# Substitutions in a minibinder against a phasin domain

The binder covered a long, largely helical surface on a phasin domain-containing protein from Rhodospirillales. A loop and a proline marked one end, a glutamine and an asparagine lay further along, and phenylalanine, methionine and leucine side chains lined the other end.

Target sequence: MLKNYESLMQFNKDSMDAFVKSGTTLANGFEQIAKESFGFAGRSFESAIEASQAFATCKTPAEMVQLQTKLAKENWETMVSETTKLSELSATVVKSAVEPISARYKTAFDAATKAAA

Starting binder sequence: MEELKEIQKELEEELEIVRGAKKADAESGSGDIEMESLLDVAEKKLSVRANANQAFIEKWEAEHK

Predicted starting complex, target first:
Amino acid sequence: MLKNYESLMQFNKDSMDAFVKSGTTLANGFEQIAKESFGFAGRSFESAIEASQAFATCKTPAEMVQLQTKLAKENWETMVSETTKLSELSATVVKSAVEPISARYKTAFDAATKAAA
Amino acid sequence: MEELKEIQKELEEELEIVRGAKKADAESGSGDIEMESLLDVAEKKLSVRANANQAFIEKWEAEHK
Repeated sequence: MLKNYESLMQFNKDSMDAFVKSGTTLANGFEQIAKESFGFAGRSFESAIEASQAFATCKTPAEMVQLQTKLAKENWETMVSETTKLSELSATVVKSAVEPISARYKTAFDAATKAAA
Repeated sequence: MEELKEIQKELEEELEIVRGAKKADAESGSGDIEMESLLDVAEKKLSVRANANQAFIEKWEAEHK
């Protein structure tokens, strides 16, 4: 009775500590995601300048069609690449945030198994 | 020239889609910085292409009228 109560209180306390640590890990992960997102915006600004310079060189409709086709392909490839990168970063952040909880669960499971023996 | 006008129509349709997606994301209140950033960049890239394309069409038609 008393031992079970103390074990429940300790598990609850350790679970709260794991949630706090996971929250800190998530906050740091969101900062990294924000840095990548802002970096992407900055690189996109540079790309816009280059595109503007390229548009200024077009003198015929055929040249403009060719440039628009090239930019459509490049812009698509860039969007796919960045979406993939952000998705992988987000998955890594979630996995890292879960690690403290998984470790706590394993510790609690091992302790319970030992106590039952 | 007709190809450029078709490209302009496609760019304007894509812009409408992206702007609609931005509005829906803002109304959901998700606060997803990844989606917001991706949509902002997509809109900017399409706007640069559309504005340059339209300006070229208008200039070309004015010069060959």

The binder had 65 residues and two helices. Its first helix placed Leu4 and Ile7 against target Val65, while its second supplied most of the interface, from Ile33 to Trp60. Each round compared a variant with the reference, the best design up to that point. All structures and changes in binding were computed rather than measured.

## Round 1: F56L

F56L produced far looser predicted binding than the reference. Binder Phe56, late in the second helix, had rested against the target's Cys58, Lys59 and Thr60 loop and the adjoining Pro61 and Met64. The leucine variant could not be placed reliably, suggesting that a smaller hydrophobic group could not stand in for the broad ring.

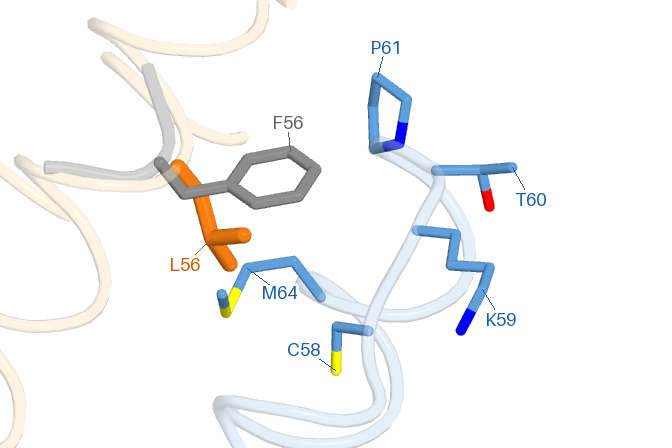
F56L overlaid on the reference pose, with the old side chain gray, the new one orange, and target Cys58, Lys59, Thr60, Pro61 and Met64 blue. Throughout, dashed lines are the polar contacts of just the one model drawn; a bond that most other predictions lack is treated as absent in the text.

## Round 2: A52V

With A52V included, the binder was predicted to underperform the reference by a wide margin. Ala52, in its second helix, had sat against target Phe55, and the variant had no dependable pose. Valine's branched side chain may have been too bulky for this close approach, and it is also less suited to a helix.

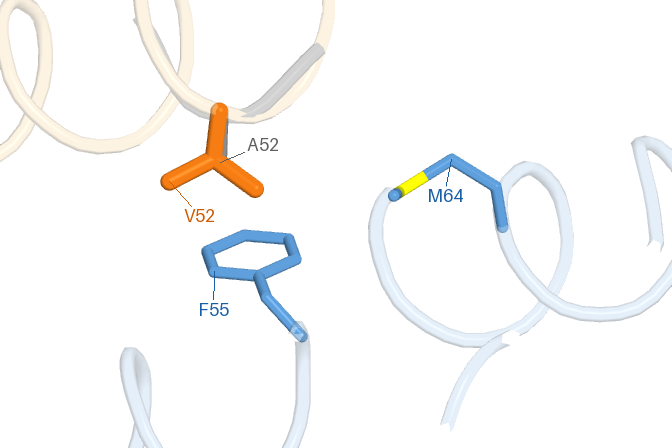
A52V overlaid on the reference pose beside target Phe55 and Met64.

## Round 3: K44M

The binder with K44M was a stronger predicted hit than the reference. Its Lys44, midway along the second helix, had only grazed target Ala48, whereas methionine packed against target Ser44, Phe45 and Ala48. A flexible, uncharged side chain probably suited this mostly nonpolar patch better. K44M was carried forward in the new reference.

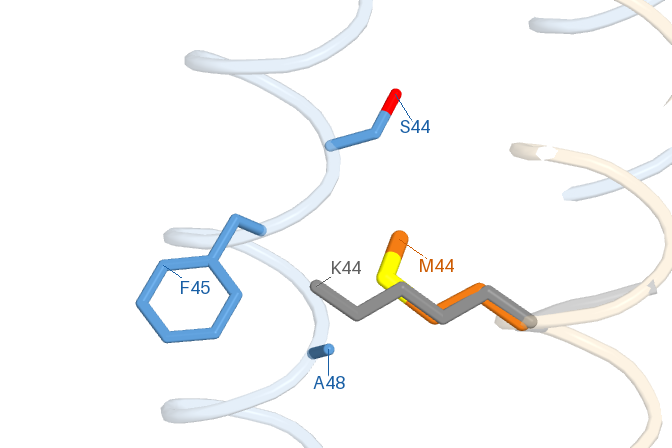
K44M beside target Ser44, Phe45 and Ala48.

## Round 4: L38F/V41S/R49W

When the binder took on L38F/V41S/R49W, the result was a large predicted loss of binding. Its Leu38 had contacted target Met79, Glu82, Thr83 and Leu86, and its Val41 had covered target Phe40, Ala41 and Ser44. Binder Arg49 had lain against target Phe55 and Ala72 while hydrogen-bonding to Gln68. No reliable pose emerged, and the loss could not be assigned to one substitution.

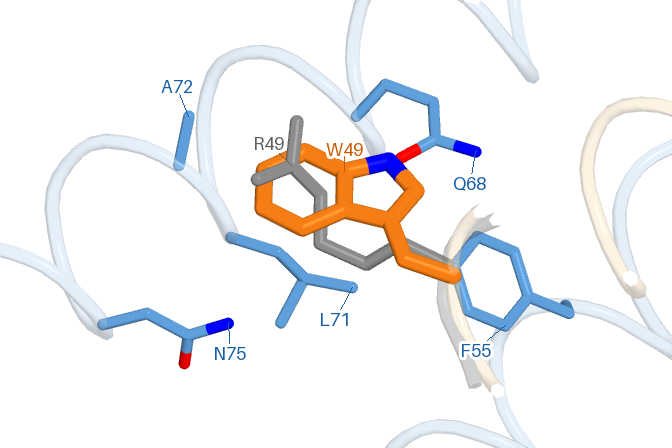
R49W overlaid on the reference pose near target Phe55, Gln68 and Ala72.

## Round 5: L4R

Predicted affinity after L4R was sharply reduced. Binder Leu4, early in the first helix, had nestled among target Pro61, Met64 and Val65. The variant's position was uncertain, but forcing a charged group into this nonpolar cluster would plausibly be costly.

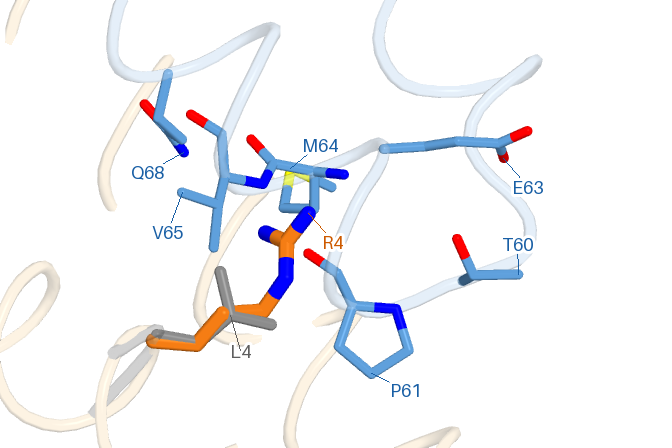
L4R overlaid on the reference pose near target Pro61, Met64 and Val65.

## Round 6: F56D

Against F56D, the reference remained by far the better predicted binder. Aspartate replaced the ring that had spanned the target loop, Pro61 and Met64, and no trustworthy pose was found. A short carboxylate offers little packing surface and resists burial, either of which could explain the result.

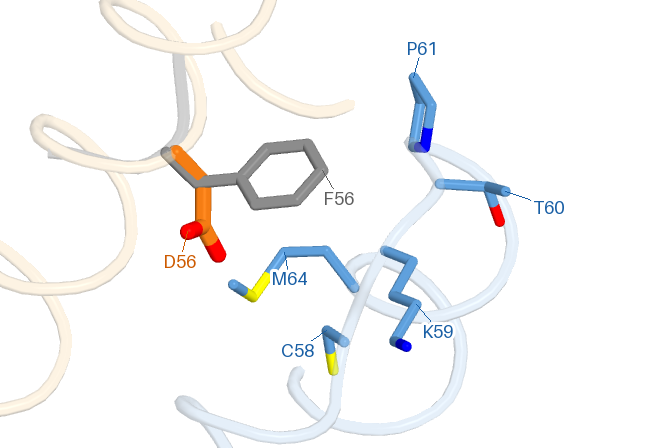
F56D overlaid on the reference pose beside target Cys58 through Pro61 and Met64.

## Round 7: S37D/R49T/N53W

S37D/R49T/N53W gave much looser computed binding than the reference. Binder Ser37 had hydrogen-bonded to the backbone of the target's own Ser37, while binder Arg49 and Asn53 had both bonded to target Gln68. Disturbing these polar contacts may have mattered, but the variant had no clear placement and the three effects were inseparable.

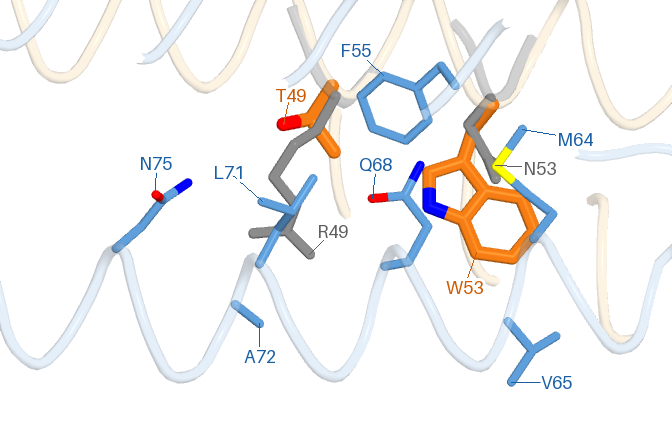
R49T/N53W overlaid on the reference pose near target Phe55, Met64 and Gln68.

## Round 8: F56H

As long as it carried F56H, the binder was expected to fall far short of the reference. Histidine kept contact with target Thr60, Pro61 and Met64 but lost Cys58 and Lys59. Among other shifts, binder Asn53 stopped packing against target Gln68. Aromaticity alone seemed insufficient, since this smaller, more polar ring covered less of the loop.

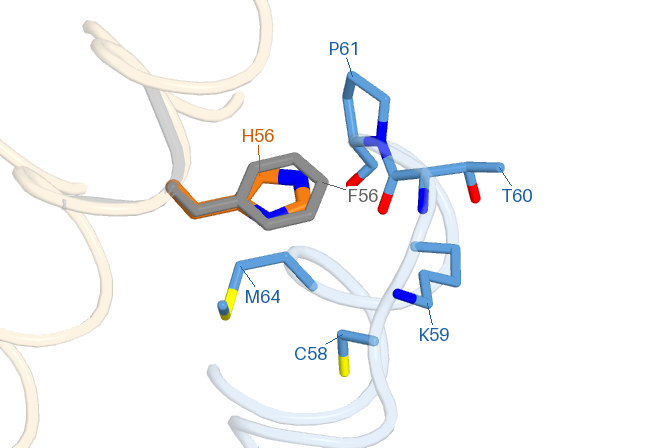
F56H beside target Cys58 through Pro61 and Met64, with the old binder overlaid on the new pose.

## Round 9: R49S

The binder with R49S was a weaker predicted hit than the reference. Serine retained the contact with target Phe55 and the backbone hydrogen bond to Gln68, but lost the side-chain bond to Gln68 and the packing against Ala72. Arginine's reach probably mattered, and a new hydrogen bond from binder Lys45 to target Asn75 did not make up the difference.

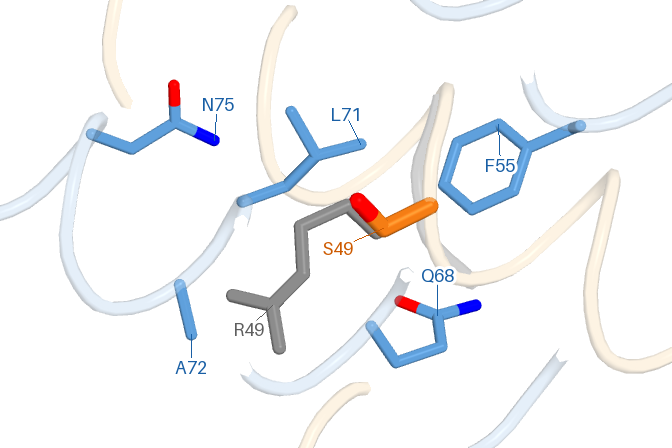
R49S beside target Phe55, Gln68, Ala72 and Asn75.

## Round 10: I33A/L38H/F56L

Taking on I33A/L38H/F56L brought a large loss of modelled binding. Binder Ile33 had leaned on target Ala34 and Phe38, so these substitutions shrank or polarized hydrophobic residues at both ends of the interface. The complex could not be modelled with confidence. F56L had been damaging alone, leaving the cost of the other two unknown.

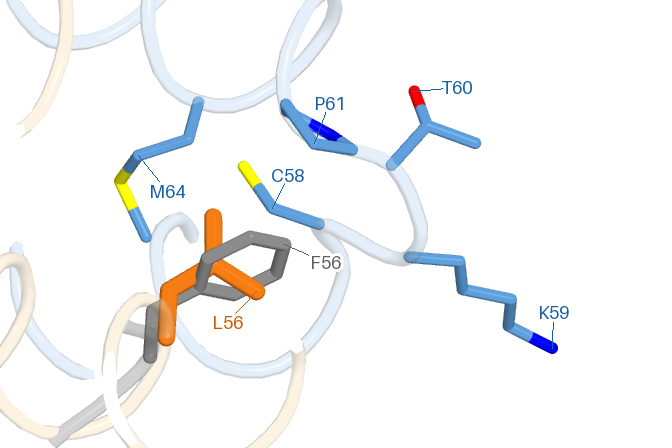
F56L overlaid on the reference pose beside target Cys58 through Pro61 and Met64.

## Round 11: I7D

Computed affinity after I7D was greatly reduced. Ile7, in the binder's first helix, had packed against target Val65 and Gln68, which aspartate only brushed. Some second-helix contacts also disappeared, including that of binder Ile33 with target Ala34. Nonpolar bulk here may have helped seat the whole binder.

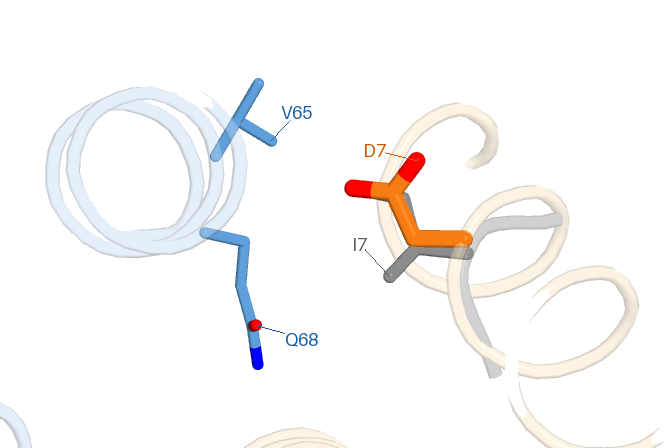
I7D beside target Val65 and Gln68.

## Round 12: L38F

When L38F went ahead, the reference was still the better predicted binder. Leucine had touched target Met79, Glu82, Thr83 and Leu86, but phenylalanine kept only Met79, which binder Val41 now also reached. The flat, rigid ring apparently fitted this helical surface less well than a branched aliphatic chain.

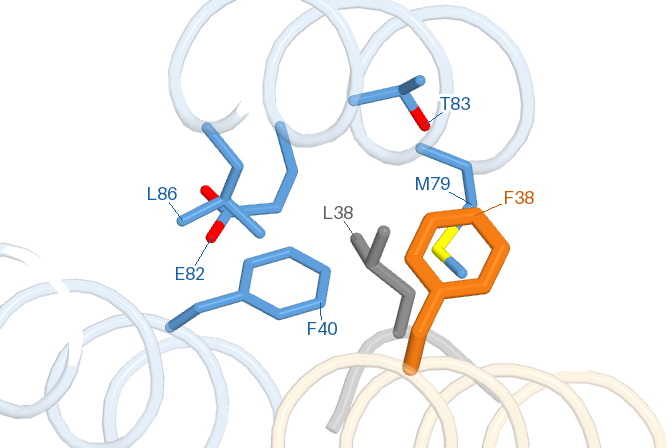
L38F beside target Met79, Glu82, Thr83 and Leu86.

## Round 13: R49Y

Compared with the reference, R49Y produced far looser predicted binding. Tyrosine packed against target Phe55, Leu71 and Asn75 and kept the backbone hydrogen bond to Gln68. Like serine, it lost target Ala72 and the side-chain bond to Gln68. Its bulk may have added a further penalty, as binder Leu38 and Lys45 lost contact with target Thr83 and Met79, respectively.

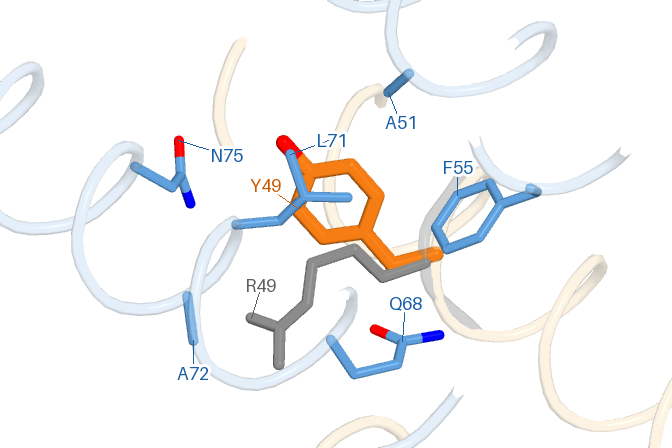
R49Y beside target Phe55, Gln68, Leu71 and Asn75.

## Round 14: M1R

With M1R included, the binder was predicted to trail the reference badly. Met1, at the binder's amino terminus, had made only glancing contact with target Pro61, and the variant yielded no reliable pose. So slight a contact did not explain so large an effect.

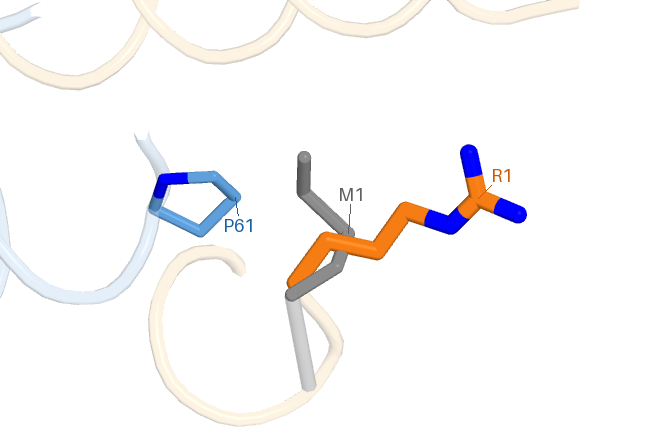
M1R overlaid on the reference pose beside target Pro61.

## Round 15: E34R/A42I/R49L

The binder with E34R/A42I/R49L was a much weaker computed hit than the reference. Its Arg34 traded a hydrogen bond to target Ser90 for a salt bridge with Glu36 and a bond to the Lys85 backbone, and its Ile42 packed against target Met79, which alanine had scarcely reached. Binder Leu49 gained target Leu71 but lost Ala72 and the side-chain bond to Gln68. The pose shifted, adding first-helix contacts while breaking the hydrogen bond of binder Ser37. The new contacts apparently did not offset the lost ones, though no single cause was isolated.

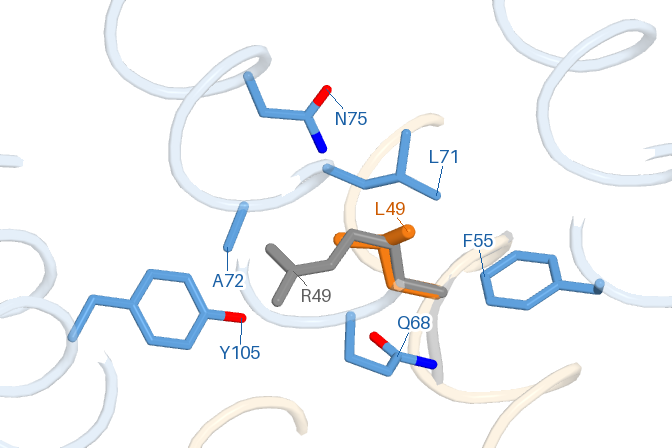
R49L near target Phe55, Gln68 and Leu71, with the old binder overlaid on the new pose.

## Round 16: E34A/V41I/K45H

When the binder took on E34A/V41I/K45H, predicted binding was essentially unchanged. Its Ala34 kept target Leu86 but gave up Ile33 and Ser90, and its Ile41 covered the same residues as valine had. Binder His45 retained target Asn75 while exchanging Met79 for Ser44. The substitutions may have been individually neutral or may have offset one another, and the reference was kept.

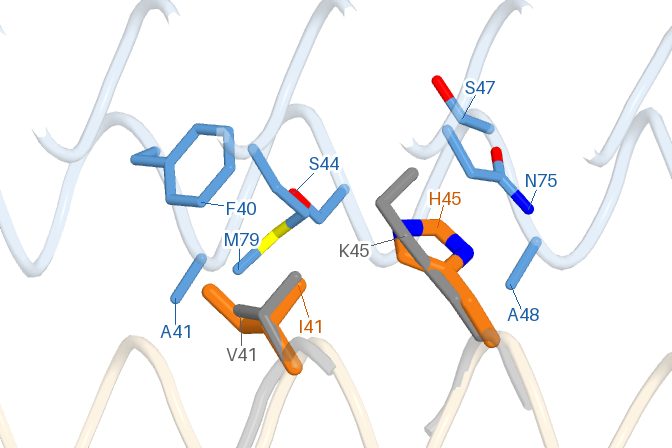
V41I/K45H beside target Phe40, Ala41, Ser44, Asn75 and Met79.

## Round 17: S37L/V41Y/F56M

Modelled affinity after S37L/V41Y/F56M fell steeply. The binder lost the hydroxyl suited to bonding with the target backbone, gained a bulky ring where valine had met target Phe40 and Ala41, and lost its phenyl ring at the target loop. Any of these could have contributed, and there was no dependable pose to examine.

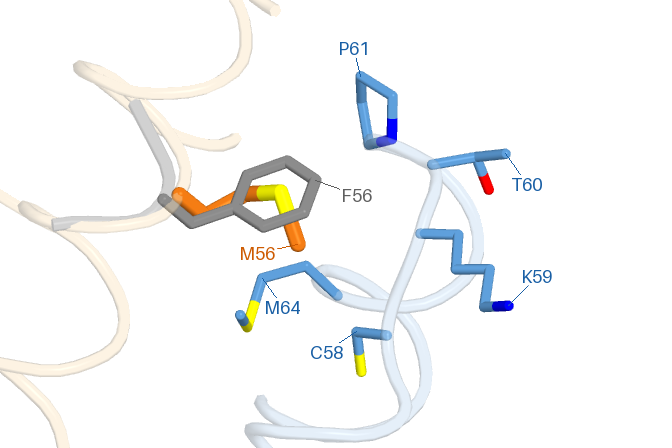
F56M overlaid on the reference pose beside target Cys58 through Pro61 and Met64.

## Round 18: I7W/L38N/W60M

Against I7W/L38N/W60M, the reference was much the better predicted binder. Binder Trp60 had rested on target Thr60 and Pro61. Its replacement came with extra bulk at binder position 7 and a polar amide at position 38, altering three hydrophobic contacts together. The variant's placement was unresolved, as was each substitution's share of the loss.

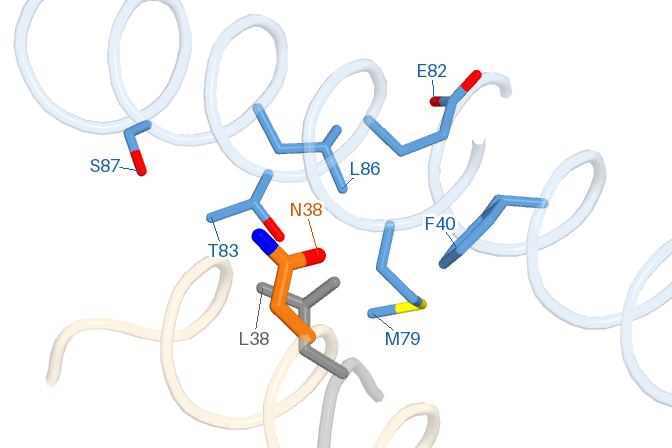
L38N beside target Met79, Glu82, Thr83 and Leu86.

## Round 19: D25E/E34A/K65N

D25E/E34A/K65N produced tighter predicted binding than the reference, and all three substitutions were carried forward. Binder positions 25, in the first helix, and 65, at the carboxyl terminus, made no persistent target contact before or after. Binder Ala34 kept target Leu86 while losing Ile33 and the hydrogen bond to Ser90. Alanine favors helices, but the contacts did not explain the gain, and E34A was never tested alone.

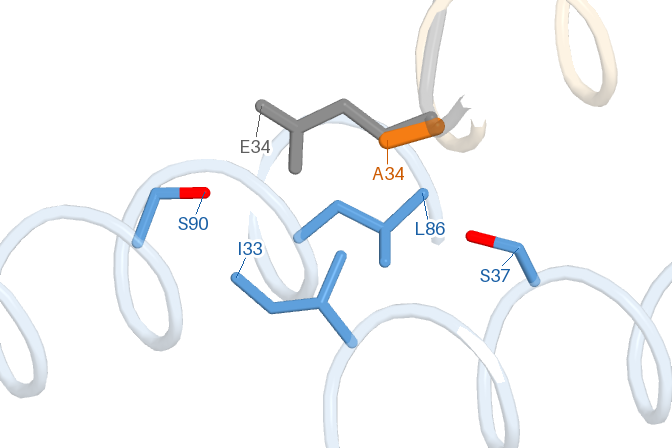
E34A beside target Ile33, Ser37, Leu86 and Ser90.

## What the target wanted from a binder

The best design of the series carried D25E/E34A/K44M/K65N. It had a confidently modelled interface and was predicted to bind far better than the starting design.

Final binder sequence: MEELKEIQKELEEELEIVRGAKKAEAESGSGDIAMESLLDVAEMKLSVRANANQAFIEKWEAEHN

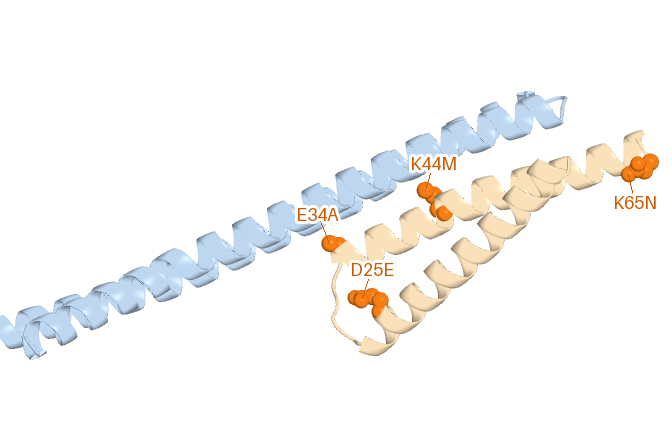
The final complex, with the target pale blue, the binder pale orange and the side chains that differ from the start as orange spheres.

The predictions favored hydrophobic packing along the length of the site. Around target Pro61 and Val65, this meant aliphatic Leu4 and Ile7 and aromatic Phe56 on the binder, with Trp60 alongside. Target Phe55 was better served by alanine than valine at binder position 52. Further along, the predictions favored binder Met44 against target Phe45 and binder Leu38 against target Met79 and Leu86. Binder position 41 accommodated valine or, in one combination, isoleucine.

The favored polar arrangement centered on target Gln68, which hydrogen-bonded to binder Arg49 and Asn53. Arginine there supplied both reach and a hydrogen-bonding tip, whereas the bond from binder Glu34 to target Ser90 appeared dispensable.

In the binder, the predictions argued against arginine at positions 1 and 4, aspartate at 7, phenylalanine at 38, smaller or more polar replacements for Phe56, and exchanging Arg49 for a short or aromatic side chain.